Biochemist: What is the target?

Structural biologist: It is the pyocin activator protein PrtN from Alphaproteobacteria, or possibly one domain of it. The site is mostly helical, formed by a stretch near the N-terminus and another toward the C-terminus. All structures and binding outcomes here are computed predictions, not measurements.

Biochemist: The target sequence is MGTQETSDTLWMLMARYRGAATIPLETVCQDHFGGMLVKVFLRKHADGEINLPVIRMTESQKAPRYVHVSDLARYIDKRHREAEKEAR

The starting binder, a nanobody, is QVQLQESGGGLVQAGGSLRLSCAKSGRTFSTNSMGWFRQAPGKEREFVAAINWIRGSTNYADSVKGRFTILRDKGMNTAYLQMNSLEPEDTAVYYCAAVVRPPYSPRELVFWGQGTQVTVSS

Backbone model:
């Protein structure tokens, strides 16, 4: 049950993002966080409110930030499971 | 060390058929699903089809519905893409993908084949 559900989410994300392994953070914020500003997302991430790994491809503070599609799929499914528990 | 062995590509005339195969071998990670993407020259990679490994449920891109069928053989650890009524627009490199879960990991991994060329001439 759980592993098959995560796999389905991953295929949907890969289809939406044309098979890309990583998605720009701004795009993730727009598509999955209601248009949250990236700086707001990063503050919440630093505070531990959002447990979604963020990737910088280089060491630079100005480097673009990305989210790996597998991590996004897992995050979405985790939030779904939490919502199911609360709706009981 | 998951390896995907792709086969079945080639040259075919419009209206023809091809069957792609993708065999998964190597580490014994659980297969969650398998599928195909394709990429034509100068275009973005696009989703073609996927199959859930346990339930057998399928998903298709609108552009291939009714013409392509994805199948799996769990015993052979192999997915097949039956491509019928091929059109020149189907010309692309077709990439197999497998979604697996390593033991003791909450994360799924995606492995990609190296691609096989499908060319549909008019």
């Amino acid at each position: 049950m759980g592993t098959q559900e995560t796999s389905d989410t991953l295929w949907m994300l890969m289809a939406r993002y044309r098979g890309a392994a990583t998605i720009p953070l701004e795009t993730v914020c727009q598509d999955h966080f209601g248009g949250m500003l990236v700086k707001v997302f990063l503050r919440k991430h630093a505070d531990g409110e959002i447990n979604l790994p963020v990737i910088r491809m280089t060491e630079s503070q100005k480097a673009p930030r990305y989210v790996h599609v597998s991590d996004l799929a897992r995050y979405i499914d985790k939030r779904h499971r939490e919502a199911e528990k609360e709706a009981r | 060390q998951v390896q995907l062995q792709e086969s079945g590509g080639g040259l075919v005339q419009a209206g023809g058929s091809l069957r792609l195969s993708c065999a998964k071998s190597g580490r014994t990670f659980s297969t969650n699903s398998m599928g195909w993407f394709r990429q034509a020259p100068g275009k973005e990679r696009e989703f073609v089809a996927a199959i859930n490994w346990i339930r057998g449920s399928t998903n298709y891109a609108d552009s291939v519905k009714g013409r392509f069928t994805i199948l799996r053989d769990k015993g052979m650890n192999t997915a097949y893409l039956q491509m019928n009524s091929l059109e020149p627009e189907d010309t692309a490199v077709y990439y197999c993908a497998a979604v697996v879960r390593p033991p003791y990991s909450p994360r799924e991994l995606v492995f990609w084949g190296q691609g096989t060329q499908v060319t549909v001439s008019s």

Numbering runs sequentially along each chain. The first mutant is G35Y/R101N, in the binder's CDR1 and CDR3. What do the old residues touch, and does it bind better?

Structural biologist: The starting design has no reliable placement, so I can't assign contacts. And no, the mutant is predicted to do worse. It has no reliable placement either, which leaves the reason open. The start remains the current lead.

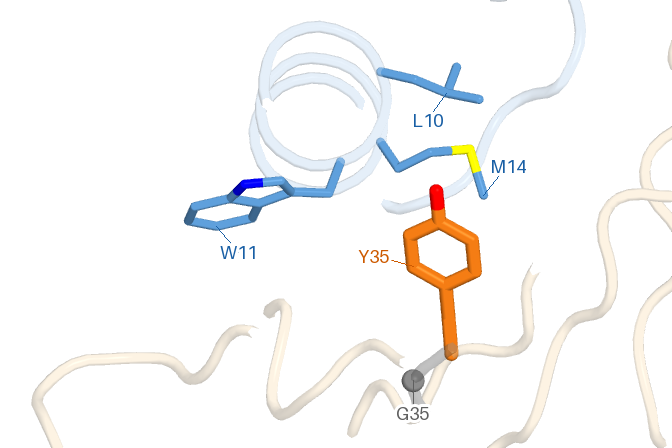
G35Y near target L10, W11 and M14, with the old side chain gray, the new one orange and target residues blue, as in every close-up. These views use one predicted model apiece and draw its polar contacts as dashes; the text counts only contacts that most of the models share.

Biochemist: CDR3's E108 likewise has no known partners. Is E108L harmful or helpful?

Structural biologist: Helpful, in the prediction. The binder now settles into place, with L108 against target S7 and L10 and its backbone hydrogen-bonded to target S70. Leucine probably suits that greasy L10 better than a charged group does. This becomes the current lead.

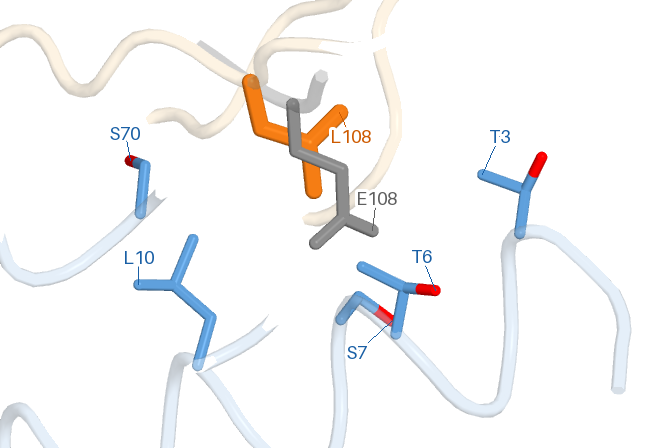
E108L with target T6, S7, L10 and S70.

Biochemist: S57, in CDR2, has no consistent contact. How would S57K change engagement?

Structural biologist: Predicted engagement is about unchanged. The lysine only grazes target D8, forming no salt bridge, and we keep serine.

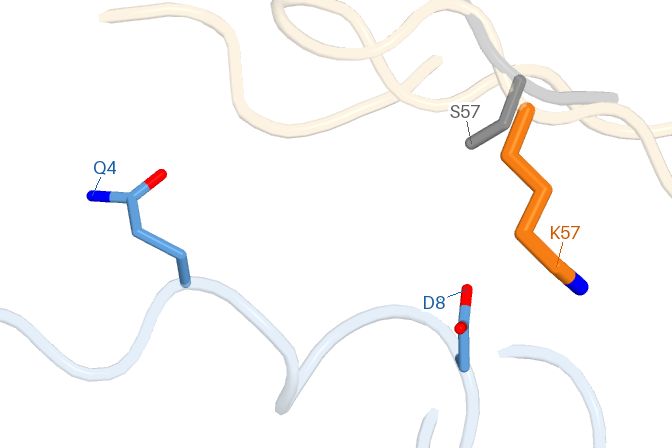
S57K with target Q4 and D8.

Biochemist: CDR3's V110 rests on target M14. What is your best estimate for V110P?

Structural biologist: It weakens binding, by this estimate. Proline still meets M14, as the binder's W112 now does, so contacts don't explain it. Proline may strain the base of the loop. Valine stays.

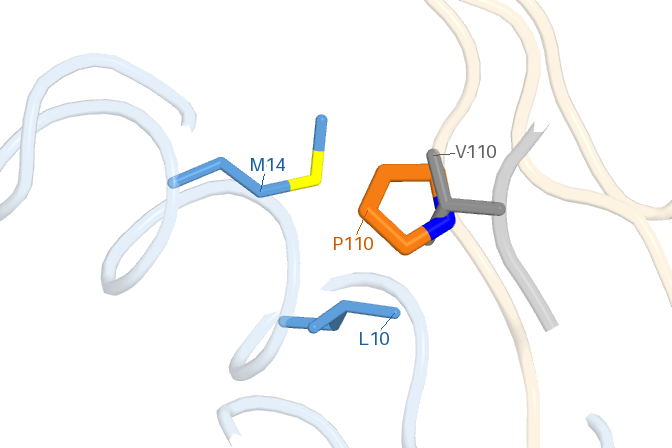
V110P with target L10 and M14.

Biochemist: In CDR3, V99 lies against target L10 and W11, Y104 has no regular partner, and P106 brushes target R74. Which way does affinity move with V99T/Y104G/P106D?

Structural biologist: Sharply upward, in the model. T99 keeps valine's packing and adds a hydrogen bond to W11, D106 forms a salt bridge with R74, and G104 stays out of contact. The binder's N52 also bonds to target D8, while its N32 and S33 lose bonds to target S7 and W11. The new polar pairings plausibly help, but no swap can take the credit alone. All three enter the current lead.

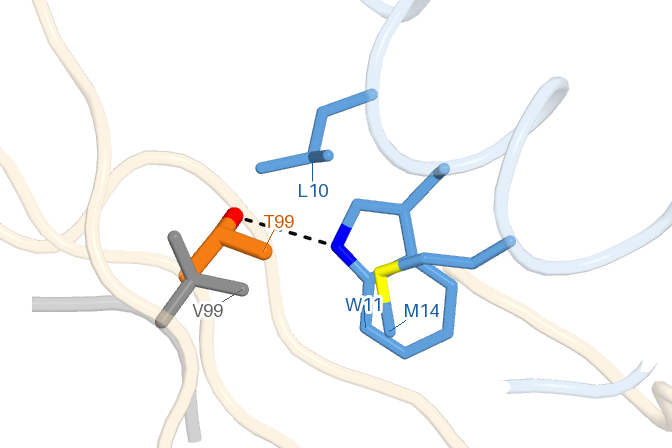
V99T with target L10, W11 and M14.

Biochemist: CDR2's N59 touches target M12. Is the N59W mutant going to bind worse?

Structural biologist: No, it is predicted to bind better. Tryptophan covers target D8 as well as M12, and its broad ring may bury more surface in this design. We carry it forward.

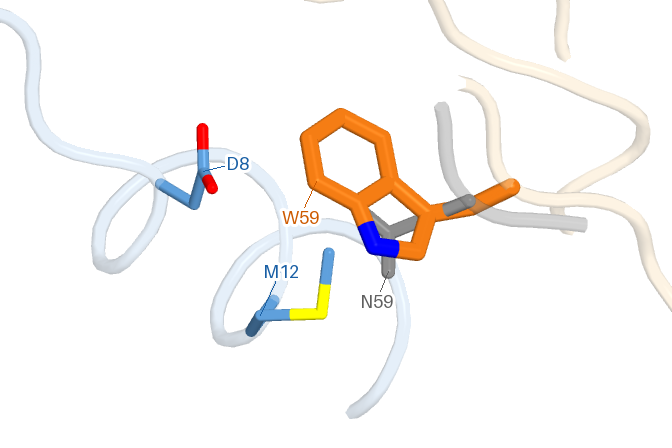
N59W with target D8 and M12.

Biochemist: CDR1's N32 hydrogen-bonds to the backbone of target S7, and W59 covers D8 and M12. Does N32K/W59N bind better?

Structural biologist: No, far worse, according to the prediction. K32 only skims S7, N59 has no lasting contact, and the binder's I54 leaves target T6. Lysine may be too long to replace asparagine's backbone bond, though the swaps aren't separated here. Neither is kept.

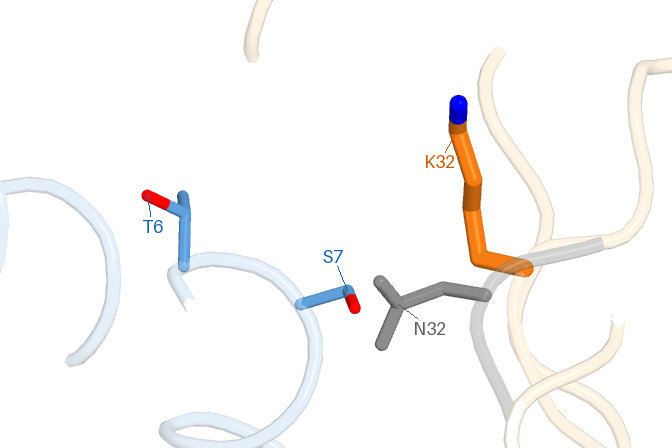
N32K with target T6 and S7.

Biochemist: T99 has its L10 and W11 contacts. CDR3's R107 hydrogen-bonds to target H68, salt-bridges to D71, and lies against S70 and the like-charged R74. Is T99I/R107E harmful or helpful?

Structural biologist: Very harmful, as modelled. Isoleucine packs against target S7, L10 and W11 but cannot hydrogen-bond to W11. E107 loses the H68 and D71 links and hardly reaches R74, despite their opposite charges. Either loss could be responsible, and the current lead stands.

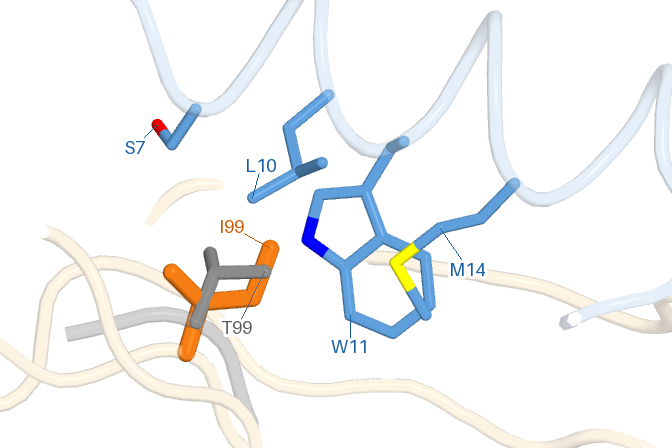
T99I with target S7, L10, W11 and M14.

Biochemist: Starting from those same contacts, plus W59 on target D8 and M12, how would W59N/T99I/R107E change engagement?

Structural biologist: It greatly weakens predicted engagement. The W11, H68 and D71 bonds vanish again, and N59 just brushes D8. The other two swaps were already very costly together, so this says little about position 59. Nothing carries forward.

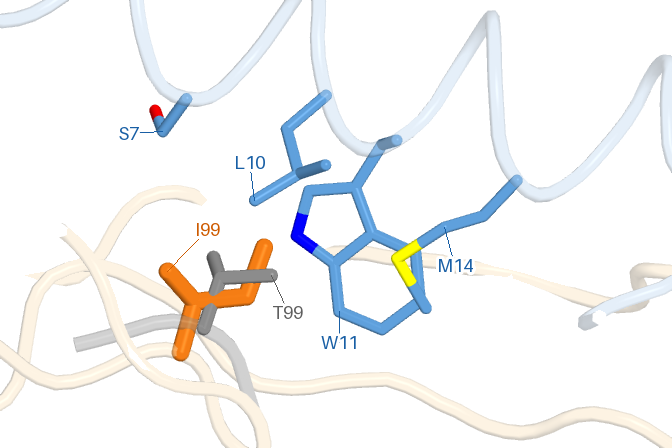
T99I, from the triple mutant, with target S7, L10, W11 and M14.

Biochemist: CDR1's S33 sits against target W11, and CDR2's I54 against target T6. What is your estimate for S33G/I54Q?

Structural biologist: It strengthens binding, by this estimate. G33 is only lightly in touch with W11, Q54 still rests on T6, and the binder's R101 gains a salt bridge to target E5. Glycine may give the bulky W11 room, or glutamine may suit the polar surroundings of T6. Both join the current lead.

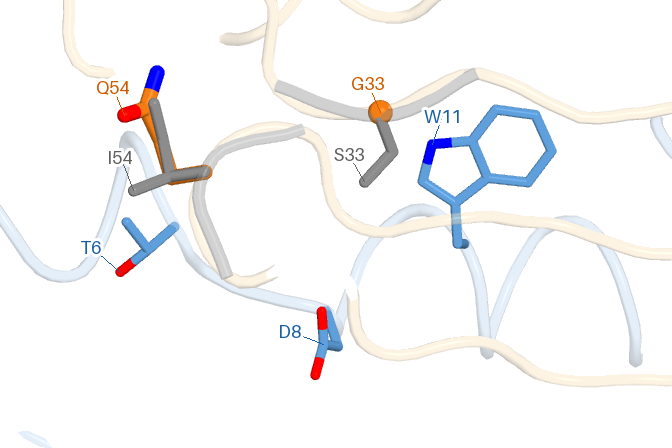
S33G and I54Q with target T6, D8 and W11.

Biochemist: R101 now packs against E5 and forms that salt bridge. Which way does affinity move with R101S?

Structural biologist: Predicted affinity stays about where it is. Serine touches E5 without the bridge, while the binder's D106 and L108 pick up contacts with target Q4. The bridge may be worth little, or those contacts may compensate. We keep arginine.

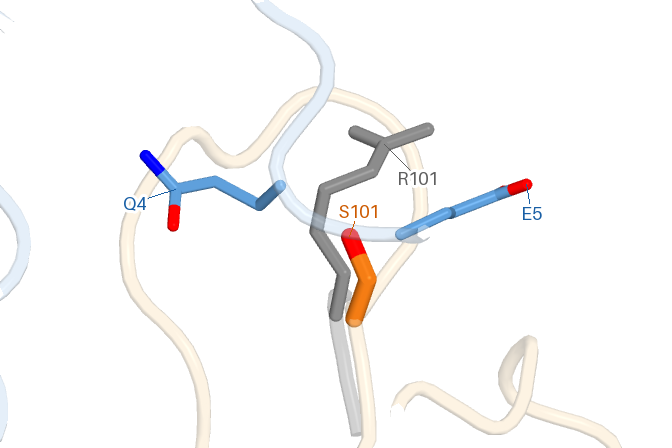
R101S with target Q4 and E5.

Biochemist: W59 still lies over target D8 and M12. Is W59N alone going to bind worse?

Structural biologist: No, about equally, in the prediction. Asparagine keeps the M12 contact, and the binder's R55 loses its salt bridge to D8. Tryptophan helped earlier, so its value apparently depends on the rest of the binder. It stays in the current lead.

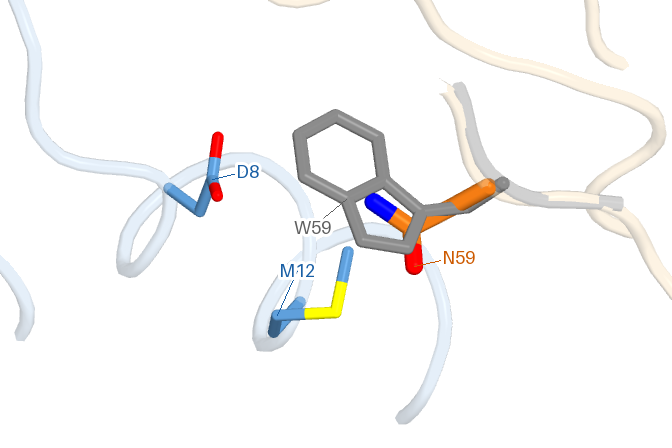
W59N with target D8 and M12.

Biochemist: CDR1's G33 and G35 each graze target W11. Does G33A/G35R bind better?

Structural biologist: No, the prediction is far worse, and the binder loses any dependable placement. The added bulk probably crowds the space W11 occupies. That would fit the earlier G35Y mutant too, although neither isolates position 35. Both glycines stay.

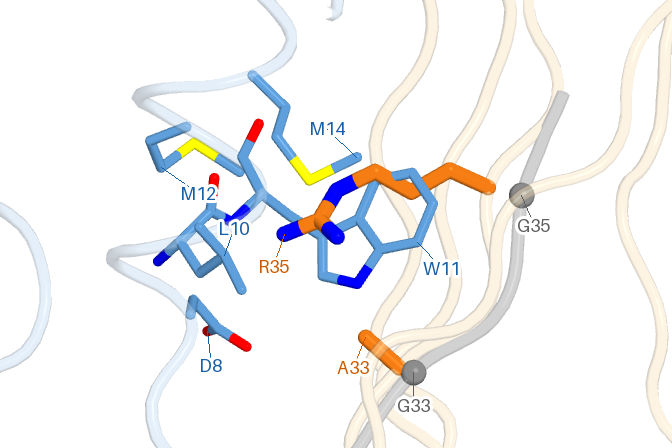
G33A/G35R laid onto the earlier design's pose, with target D8, L10, W11, M12 and M14.

Biochemist: CDR2's A50 touches target W11, while L108 rests on target L10 with its backbone bonded to S70. Is A50G/L108V harmful or helpful?

Structural biologist: It is predicted to be harmful. Valine keeps leucine's partners, but G50 and the binder's framework F37 lose hold of W11, even as W59 reaches it. Trimming both side chains may loosen the fit, though I can't divide the blame. The current lead stays.

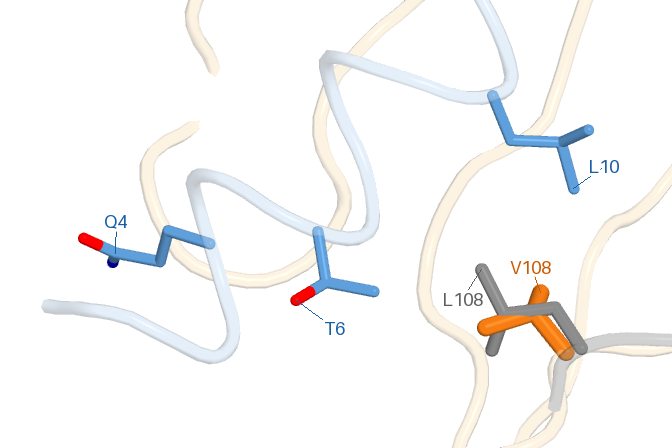
L108V with target Q4, T6 and L10.

Biochemist: With leucine again on L10 and bonded to S70, how would L108N change engagement?

Structural biologist: It weakens modelled engagement. Asparagine keeps both contacts, but the binder's N32 and N52 lose side-chain bonds to the target backbone around E5 to S7. A polar amide is probably a poorer neighbor for L10, so we keep leucine.

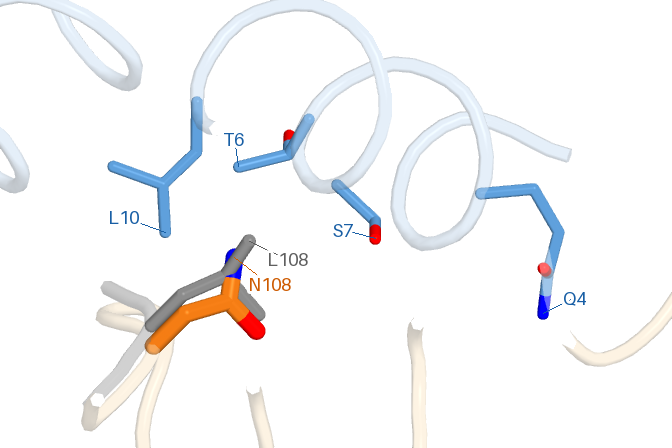
L108N with target Q4, T6, S7 and L10.

Biochemist: CDR2's R55 packs against and hydrogen-bonds to target T6, and salt-bridges to D8. D106 pairs with target R74. What is your estimate for R55G/D106P?

Structural biologist: It weakens binding, by this estimate. G55 merely brushes target Q4, and proline touches R74 without a charge to offer. The binder's N32 and Q54 also lose their hold on the target's N-terminal stretch. Losing either salt bridge could contribute, and neither swap is kept.

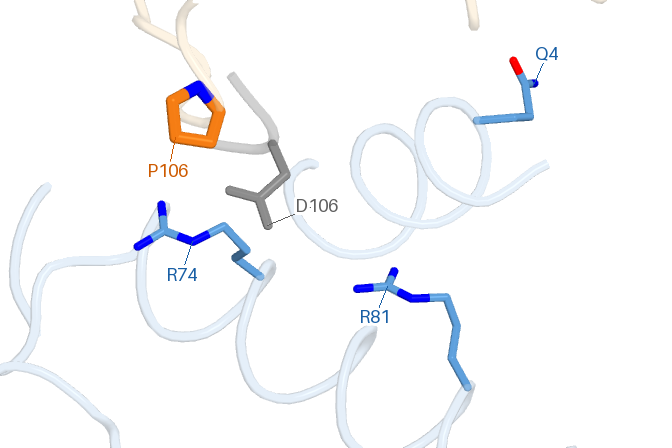
D106P with target Q4, R74 and R81.

Biochemist: L108 has the same L10 and S70 contacts. Which way does affinity move with L108D?

Structural biologist: Downward, as computed. Both contacts persist, but the binder's N32 loses its bonds to the target backbone and its F47 leaves W11. Leucine has outperformed glutamate, asparagine and aspartate here, which suggests that nonpolar character matters. It stays.

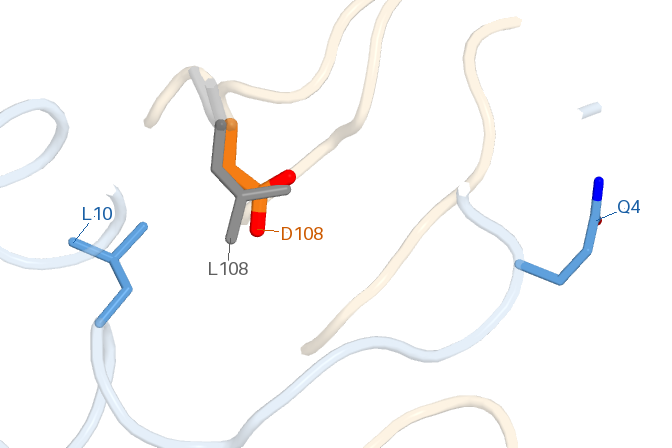
L108D with target Q4 and L10.

Biochemist: Which design comes out best overall?

Structural biologist: The one carrying S33G/I54Q/N59W/V99T/Y104G/P106D/E108L. It is predicted to bind far better than the start, with a confidently modelled interface.

Its sequence is QVQLQESGGGLVQAGGSLRLSCAKSGRTFSTNGMGWFRQAPGKEREFVAAINWQRGSTWYADSVKGRFTILRDKGMNTAYLQMNSLEPEDTAVYYCAATVRPPGSDRLLVFWGQGTQVTVSS

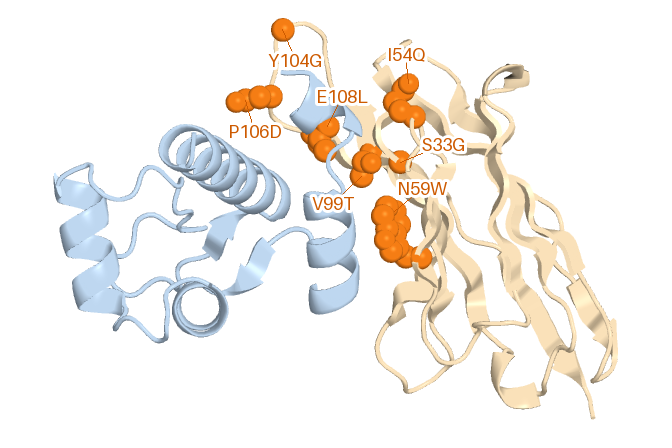
The final complex, with the target pale blue, the binder pale orange and side chains that differ from the start as orange spheres.

Biochemist: What does this target want from a binder?

Structural biologist: The predictions favor a snug pocket for target W11, lined by the binder's F37, F47, A50, A97 and T99, with threonine supplying a hydrogen bond and glycines at 33 and 35 leaving room. They favor leucine at 108 against target L10, while V110 and W112 cover target M14.

Around that core, the favored design uses polar side chains. Its N32 and N52 bond to the target's N-terminal backbone, and its R55, D106 and R107 pair with target D8, R74 and D71, respectively. Support for these comes from contacts and combined swaps, so their individual worth is uncertain. Binder positions 57, 101 and, in the final design, 59 tolerate the alternatives tried.

The predictions argue against polar or acidic side chains at 108 and proline at 110. From combined swaps, they also caution against reversing the charge at 107 and adding bulk at 33 and 35, beside the target's W11.